Designing a nanobody against a bacterial DNA polymerase subunit beta

An arginine stood out on one strand of the target, a bacterial protein annotated as DNA polymerase subunit beta (possibly just one domain of it). In the starting design, two nanobody glutamates paired with its charge, while the CDR2 loop ran along another strand near the target's N-terminus. All structures and binding changes described here are predictions of a computational model, not observations.

Target sequence: MTEKLTIDEKALAELCERHRIKELSLFGSALRDDFGPDSDVDVLLVFEDDHRPGIDEYLAMQDDFEAFFNRQVDLVNKKRLENPFLRHEILKTSRRIYAA

Starting nanobody: QVQLVESGGGLVQTGGSLRLSCAASGRTFSLELMGWFRQAPGKEREFVSSISWRENIIFYANSVKGRFTISRDNAKNTVYLQMNSLKAEDTAVYYCAAGDRFGYGVGDPNEYDYWGQGTQVTVSS

Co-folded model of the target and the binder:
């Protein structure tokens, strides 16, 4: 049985605003039929142009998004996505669920 | 090119339940997102819930989370909204909405290109 990912729309927007996120997309298993109760949520982030979170903010974001999704989250910064084949596949299959 | 027809509205007492249906017809193979908005007299249209058509992603407004359940039947091109524990504040015209993209955010009406005519839900105390 495929697991469903349930999202509080306004809470997502507030979390993104707190961390100065311009766009948030889902990719990976959350978009596939094999998404299960133990699956991580893969998240693609675009930050505001002048925002470059450091390690401490990254860890805080990790905690916040894991609490929000109630499961482990893999945060990927789109600007730091270096492998061109992985980048193409992620961008082709992602779903943008928040934009400022 | 996509037509949406809502059904299931009506009059119900506080604490009661209703189930709304929205059937899509036409060029439905392009649909990516379907959901519900509502508009009470004198208020702006507000997001209620939506569901991705091909993935397992569900969105709710906080005011209805835990009380309303959205589901889909892709074979029938239909989305349902099961409304439980209804309150007077849920009284509104409920509009089915559908879109063929993810781009603006699911709570933004611009995400949805197609709209039904609405079905009245009235919750009396």
């Amino acid at each position: 049985m495929t697991e469903k990912l349930t999202i509080d729309e306004k809470a997502l927007a507030e979390l993104c605003e707190r961390h100065r996120i311009k766009e948030l997309s889902l990719f990976g298993s959350a978009l596939r039929d094999d998404f299960g109760p133990d699956s991580d949520v893969d998240v693609l982030l675009v930050f505001e142009d002048d925002h470059r979170p450091g390690i401490d903010e990254y860890l805080a974001m990790q905690d916040d998004f894991e609490a929000f999704f109630n499961r482990q989250v893999d945060l990927v910064n789109k600007k730091r996505l270096e492998n061109p084949f992985l980048r193409h596949e992620i961008l082709k299959t992602s779903r943008r669920i928040y934009a400022a | 090119q996509v037509q949406l027809v809502e059904s299931g509205g009506g009059l119900v007492q506080t604490g009661g339940s209703l189930r709304l249906s929205c059937a899509a017809s036409g060029r439905t193979f392009s649909l990516e997102l379907m959901g519900w908005f509502r508009q009470a007299p004198g208020k702006e249209r507000e997001f209620v819930s939506s569901i991705s058509w091909r993935e397992n992603i569900i969105f709710y407004a906080n005011s209805v989370k835990g009380r309303f359940t959205i589901s889909r039947d892709n074979a029938k091109n239909t989305v349902y909204l099961q409304m439980n524990s209804l309150k007077a504040e849920d009284t509104a015209v409920y509009y089915c909405a559908a879109g063929d993209r993810f781009g603006y955010g699911v709570g933004d009406p611009n995400e949805y290109d197609y709209w039904g005519q609405g079905t009245q839900v009235t919750v009396s105390s």

Numbering runs sequentially along each chain, not by an antibody scheme. Every mutation was in the nanobody, and each trial was built on and compared with the current lead, initially the starting design.

Trial 1 combined E55D, N56I, I57Q and F59L in CDR2. E55 had formed a salt bridge with that arginine, target R95. N56 had touched target T2, K4 and L5, I57 target L26 and L31, and F59 target I7 and I97. The calculation strongly disfavored the set and gave no reliable pose. Putting polar glutamine against leucines may have hurt, but no mutation could be singled out.

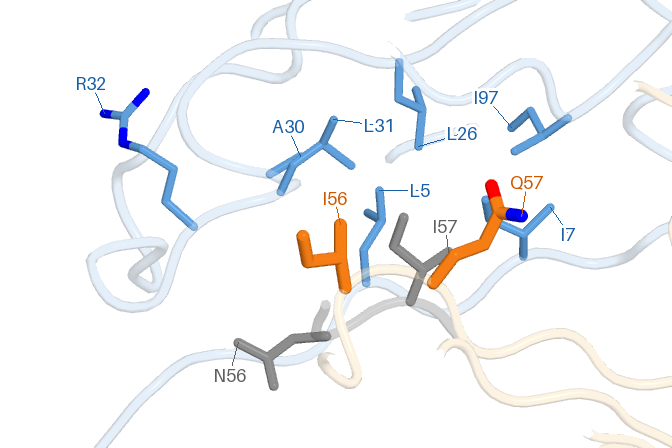
N56I and I57Q overlaid on the earlier pose near target L5, I7, L26 and L31, with old side chains gray, new ones orange and target residues blue. Here and below, any dashes link polar atoms that lie close in one sampled model; the text counts only contacts that most of the models share.

Trial 2 introduced R54N, E55G, N56W and G99S. R54 and G99 had no lasting target contacts, E55 lay against target L31 and R95, and N56 bonded to the backbone of target L5. By the model, this variant was far more likely to bind, and it became the current lead. W56 kept the L5 bond, spread over target E3, K4, F35, G36 and P37, and hydrogen-bonded to the F35 backbone. N54 bonded to the backbone of target A30 and R32, G55 gave up the salt bridge but bonded to target K4, and S99 stayed out of contact. The broad tryptophan ring was a plausible contributor, though four residues had changed together.

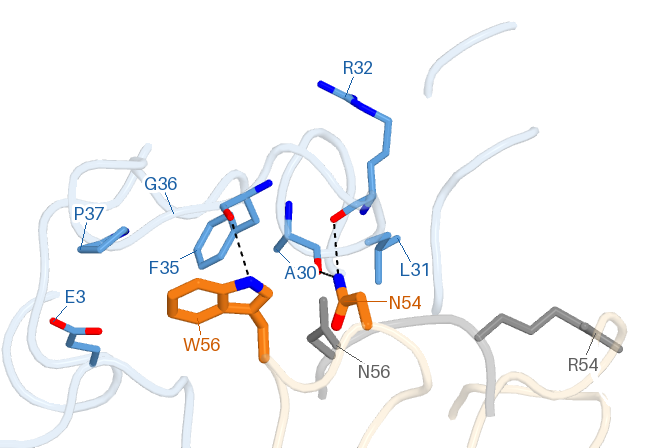
N56W and R54N with target A30, R32, F35, G36 and P37.

Trial 3 made the reversion W56N alone, removing the ring that covered target F35, G36 and P37. It was strongly disfavored by the calculation. Asparagine retained the L5 bond and reached the backbone of target A30 and R32, but the packing vanished. This suggested that hydrogen bonds could not replace the surface the ring buried.

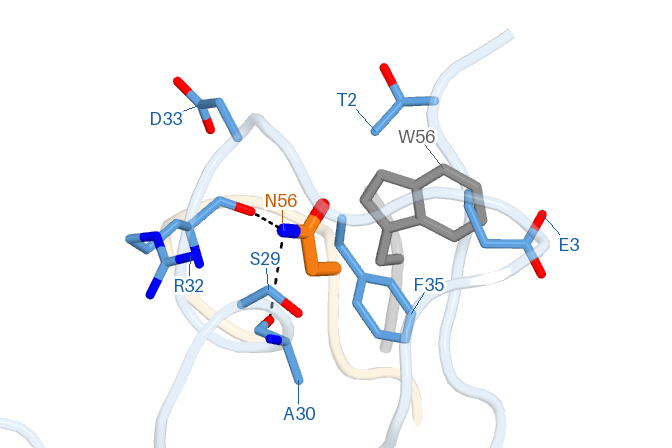
W56N with target E3, A30, R32 and F35.

Trial 4 tried F59Y, where the phenylalanine rested on target I7 and E9. The calculation favored it, and it became the current lead. Tyrosine touched the same two residues, so its own contacts did not explain the gain. In CDR3, however, nanobody G105 and V106 gained backbone hydrogen bonds to target E9, and Y104 exchanged a backbone bond with target R96 for packing. The added hydroxyl may have suited the polar surroundings of E9.

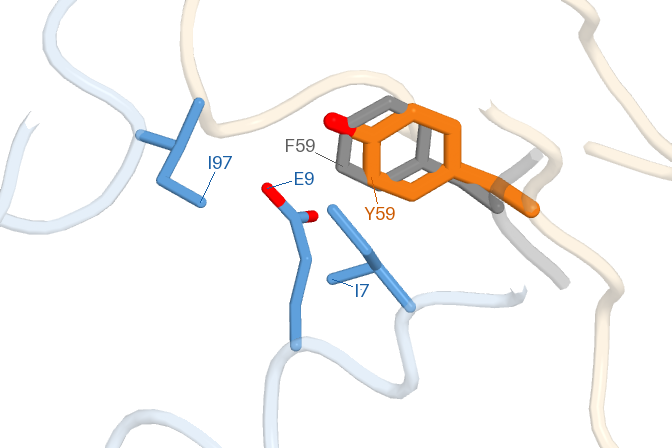
F59Y with target I7, E9 and I97.

Trial 5 brought together I57V, Y59T, F102M and Y104R. I57 had touched target L5 and I7, Y59 target I7 and E9, F102 target L31, R95 and I97, and Y104 the target strand from R96 to A99. The model rated binding far less likely and could not place the nanobody with confidence. Losing three aromatic rings at once probably removed too much packing.

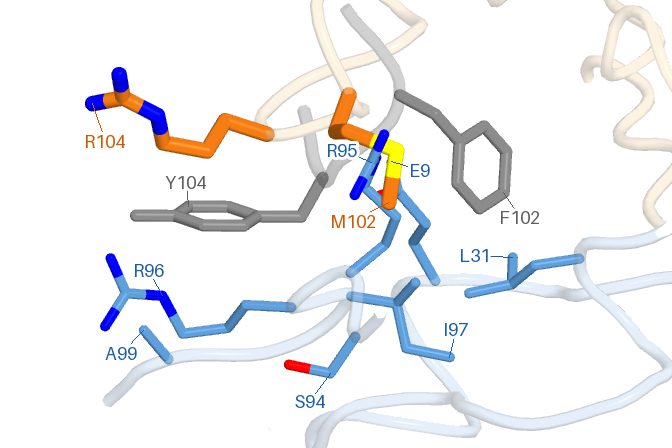
Y104R and F102M overlaid on the earlier pose near target L31, R95, R96 and I97.

Trial 6 tested Y104G by itself, at the tyrosine lying along target R96, I97, Y98 and A99. The calculation strongly disfavored it, and no dependable pose emerged. Glycine has no side chain to cover that strand and makes a loop more flexible, either of which could explain the result.

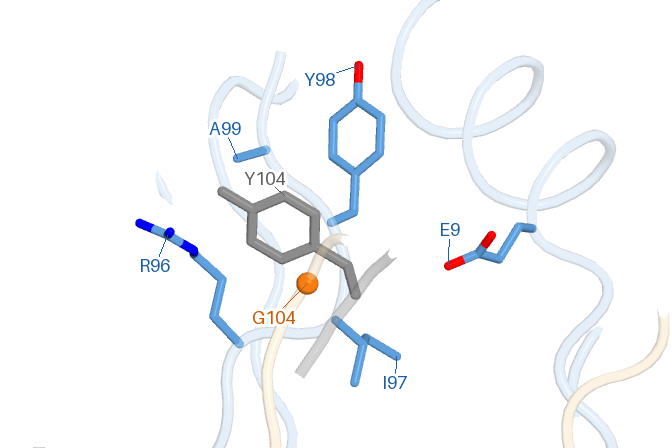
Y104G with target R96, I97, Y98 and A99.

Trial 7 combined E32W, G55E, W56S and Y104I. E32 had made the remaining salt bridge to target R95, G55 had bonded to target K4, and W56 and Y104 had covered the target's F35 loop and R96 strand. The variant was far less likely to bind, by the model, and its placement was uncertain. Losing the tryptophan at 56 might have been enough, so little could be concluded about the other mutations.

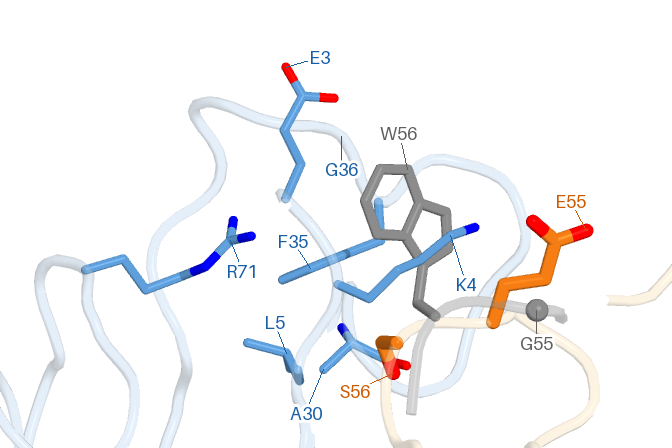
W56S and G55E overlaid on the earlier pose near target K4, L5, F35 and G36.

Trial 8 made G105K, replacing a glycine whose backbone bonded to target E9. The calculation came out strongly against it. Despite its complementary charge, lysine found no stable partner, and neighboring V106 also lost its bond to E9. The loop may have needed glycine's small size or unusual backbone angles.

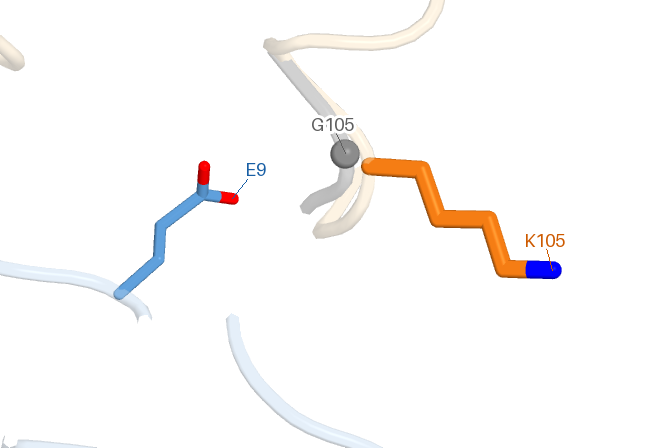
G105K with target E9.

Trial 9 joined G55R, F102A and Y104F, at residues that had contacted target K4, the L31, R95 and I97 patch, and the R96 strand, respectively. Binding was far less likely, by the model, with no trustworthy pose. Alanine would leave the patch uncovered, and arginine might repel target K4, but these effects were not separated.

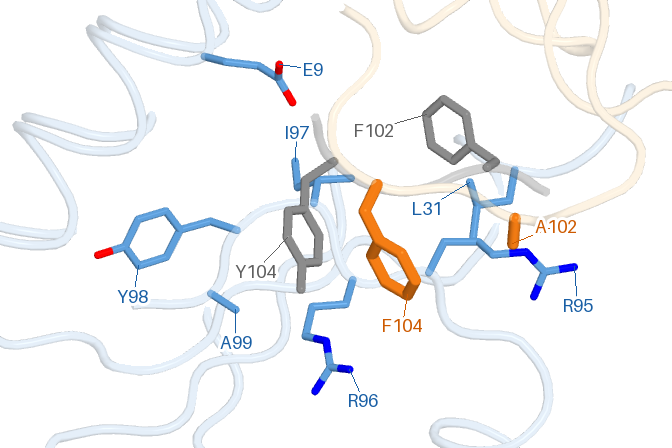
Y104F and F102A overlaid on the earlier pose near target L31, R95, R96 and I97.

Trial 10 used G55A, Y59H and Y104F. G55 had bonded to target K4, Y59 had rested on target I7 and E9, and Y104 on the target's R96 strand. Modest as they looked, the mutations were strongly disfavored by the calculation, which settled on no clear pose. Alanine may have strained the CDR2 turn, or histidine may have covered I7 poorly.

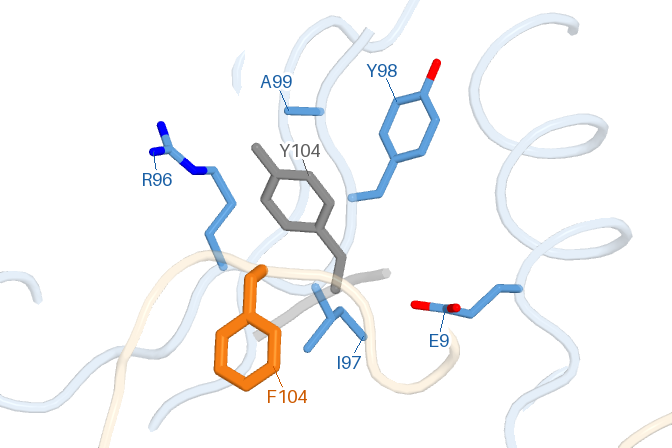
Y104F overlaid on the earlier pose near target R96, I97, Y98 and A99.

Trial 11 changed only I57N, where isoleucine nestled against target L5 and I7. The model judged binding far less likely and offered no reliable pose. Asparagine is similar in size but polar, and burying its amide among hydrocarbon side chains was probably costly.

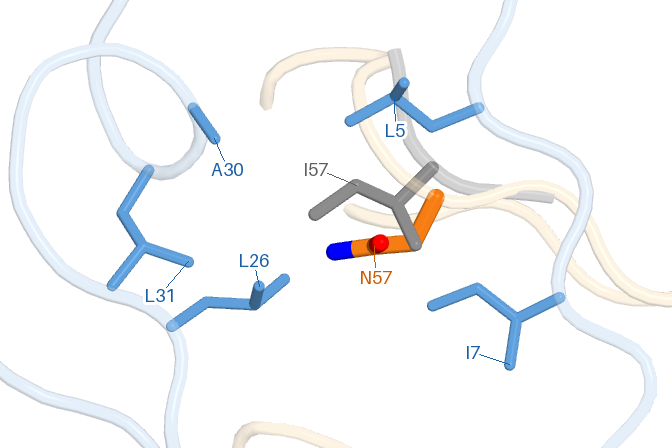
I57N overlaid on the earlier pose near target L5, I7, L26 and L31.

Trial 12 combined W56N, I58L, Y59F and Y104F. I58 had lain against target K4 and paired with the backbone of target L5 and I7, while the three aromatics had covered the target's F35 loop, I7 and E9, and R96 strand. The calculation strongly disfavored the combination. L58 preserved every contact of I58, but N56 lacked the ring's packing, F59 shifted from E9 to target I97, F104 touched only R96 and A99, and I57 slipped off L5 and I7. Undoing the earlier gains at 56 and 59 was the likeliest cause.

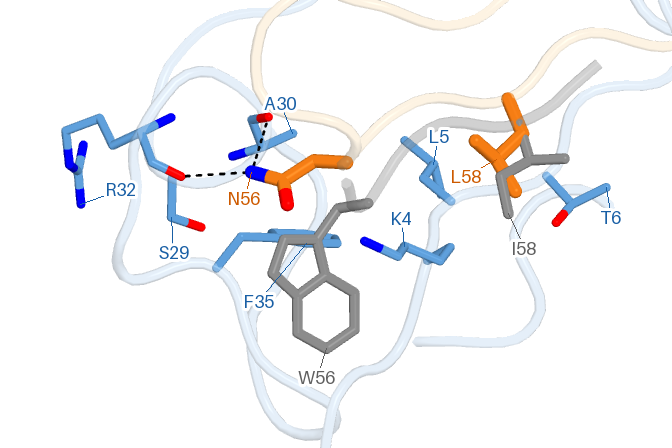
W56N and I58L with target K4, L5, T6 and F35.

Trial 13 made G55E, W56N, Y59F and Y104S, altering the residue bonded to target K4 and the same three aromatics. By the model, it was much less likely to bind. E55 did form a salt bridge with K4, but N56 left the F35 loop uncovered and S104 only grazed the R96 strand. A new charge pair apparently could not offset the lost packing.

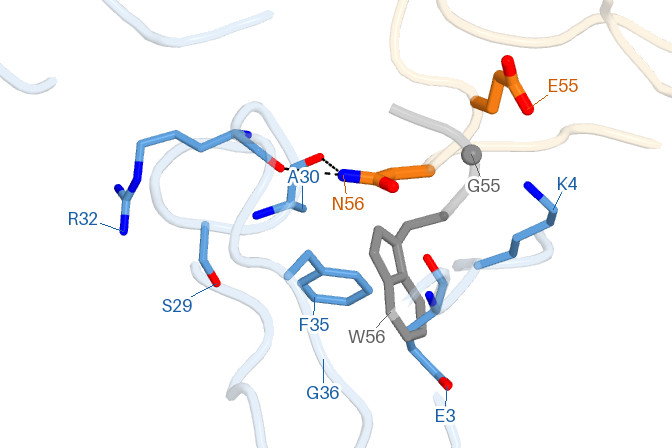
W56N and G55E with target K4, A30, R32 and F35.

Trial 14 revisited W56N alone, now with Y59 present, again replacing the ring over target F35, G36 and P37. It was disfavored by the calculation, though less severely than in trial 3. Asparagine touched F35 this time but not G36 or P37, consistent with its being too small for this surface.

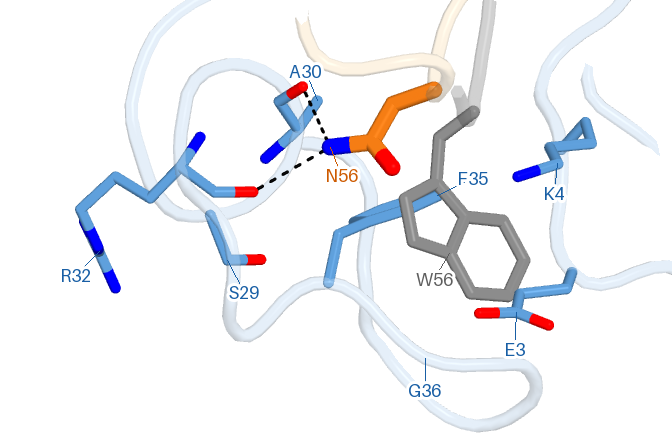
W56N with target E3, K4, F35 and G36.

Trial 15 tried I58R, at the residue packed against target K4 and backbone-paired with target L5 and I7. The model found it far less likely to bind, and the pose was unresolved. Arginine could in principle make the same backbone bonds, so the likely problem was its positive charge beside K4.

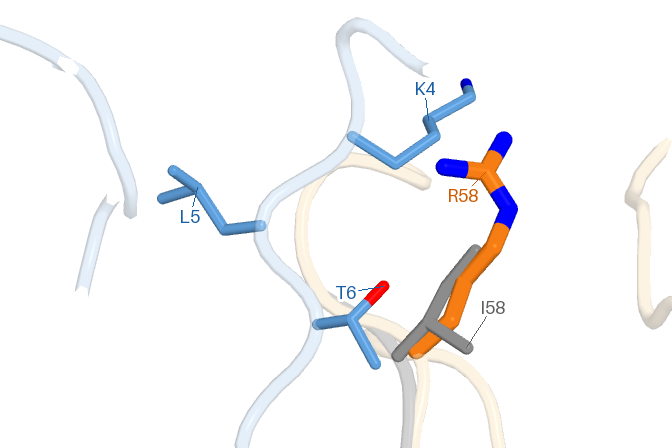
I58R overlaid on the earlier pose near target K4, L5 and T6.

Trial 16 grouped W56N, Y104G and G105K, at residues that had engaged the target's F35 loop, R96 strand and E9. The calculation strongly disfavored them and produced no credible pose. Each had been unfavorable alone, and there was no sign that they compensated for one another.

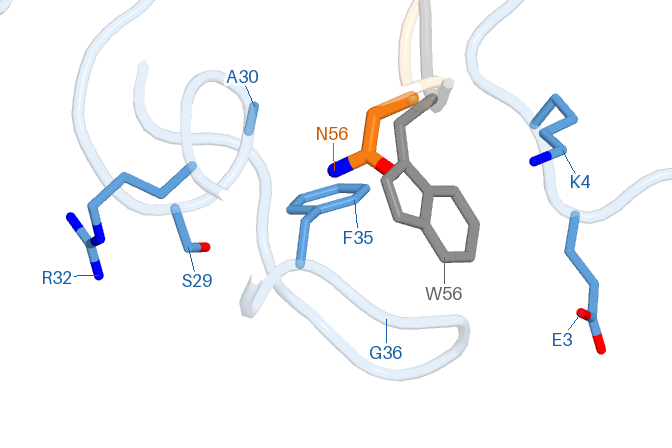
W56N overlaid on the earlier pose near target E3, K4, F35 and G36.

Trial 17 introduced I58L, Y104L and V106I. I58 had contacted target K4, L5 and I7, Y104 had lain along target R96 to A99, and V106 had bonded to target E9. This variant was favored by the calculation and became the current lead. L58 kept the same contacts, while L104 packed on R96, I97 and Y98 and restored a backbone bond with R96. I106 made no persistent contact, and G105 also lost its E9 bond, so those bonds seemed dispensable. Leucine may have let CDR3 pair more closely with the strand, but none of the three mutations was tested alone.

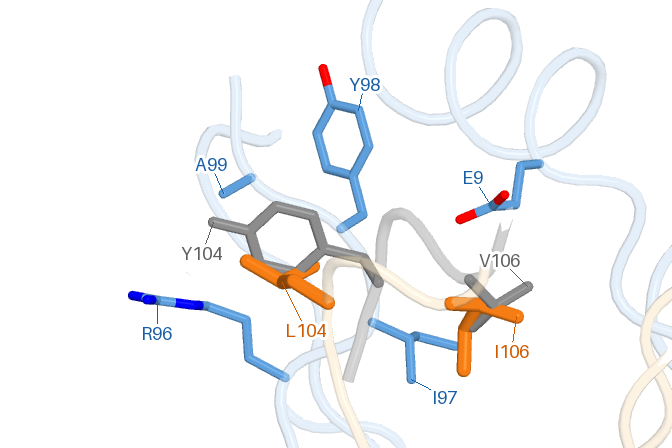
Y104L and V106I with target E9, R96, I97 and Y98.

That design was the best overall, with a confidently predicted interface, and by the model it was far more likely to bind than the start. It carried R54N, E55G, N56W, I58L, F59Y, G99S, Y104L and V106I.

Final nanobody: QVQLVESGGGLVQTGGSLRLSCAASGRTFSLELMGWFRQAPGKEREFVSSISWNGWILYYANSVKGRFTISRDNAKNTVYLQMNSLKAEDTAVYYCAASDRFGLGIGDPNEYDYWGQGTQVTVSS

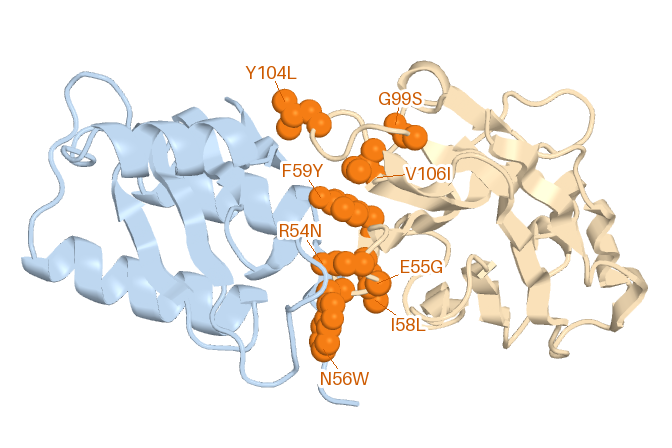
The final complex, with the target pale blue, the nanobody pale orange and side chains that differ from the start as orange spheres.

Against this target, the predictions favor backbone pairing with two strands, supported by nonpolar packing. In CDR2, they favor tryptophan at 56 over target F35, G36 and P37, isoleucine at 57 against target L5 and I7, an uncharged aliphatic residue at 58 beside target K4, and tyrosine at 59 over target I7 and E9. In CDR3, they favor a substantial hydrophobic side chain at 104, leucine or tyrosine, along target R96 to Y98, with glycine at 105.

The best design also had N54 and G55 in the CDR2 turn, F102 on target L31, R95 and I97, and salt bridges from E32 to target R95 and from K65 to target D8, although none of these was tested in isolation. The predictions argue against shrinking 56, making 57 polar, stripping the side chain from 104, or placing a long, positively charged residue at 58 or 105.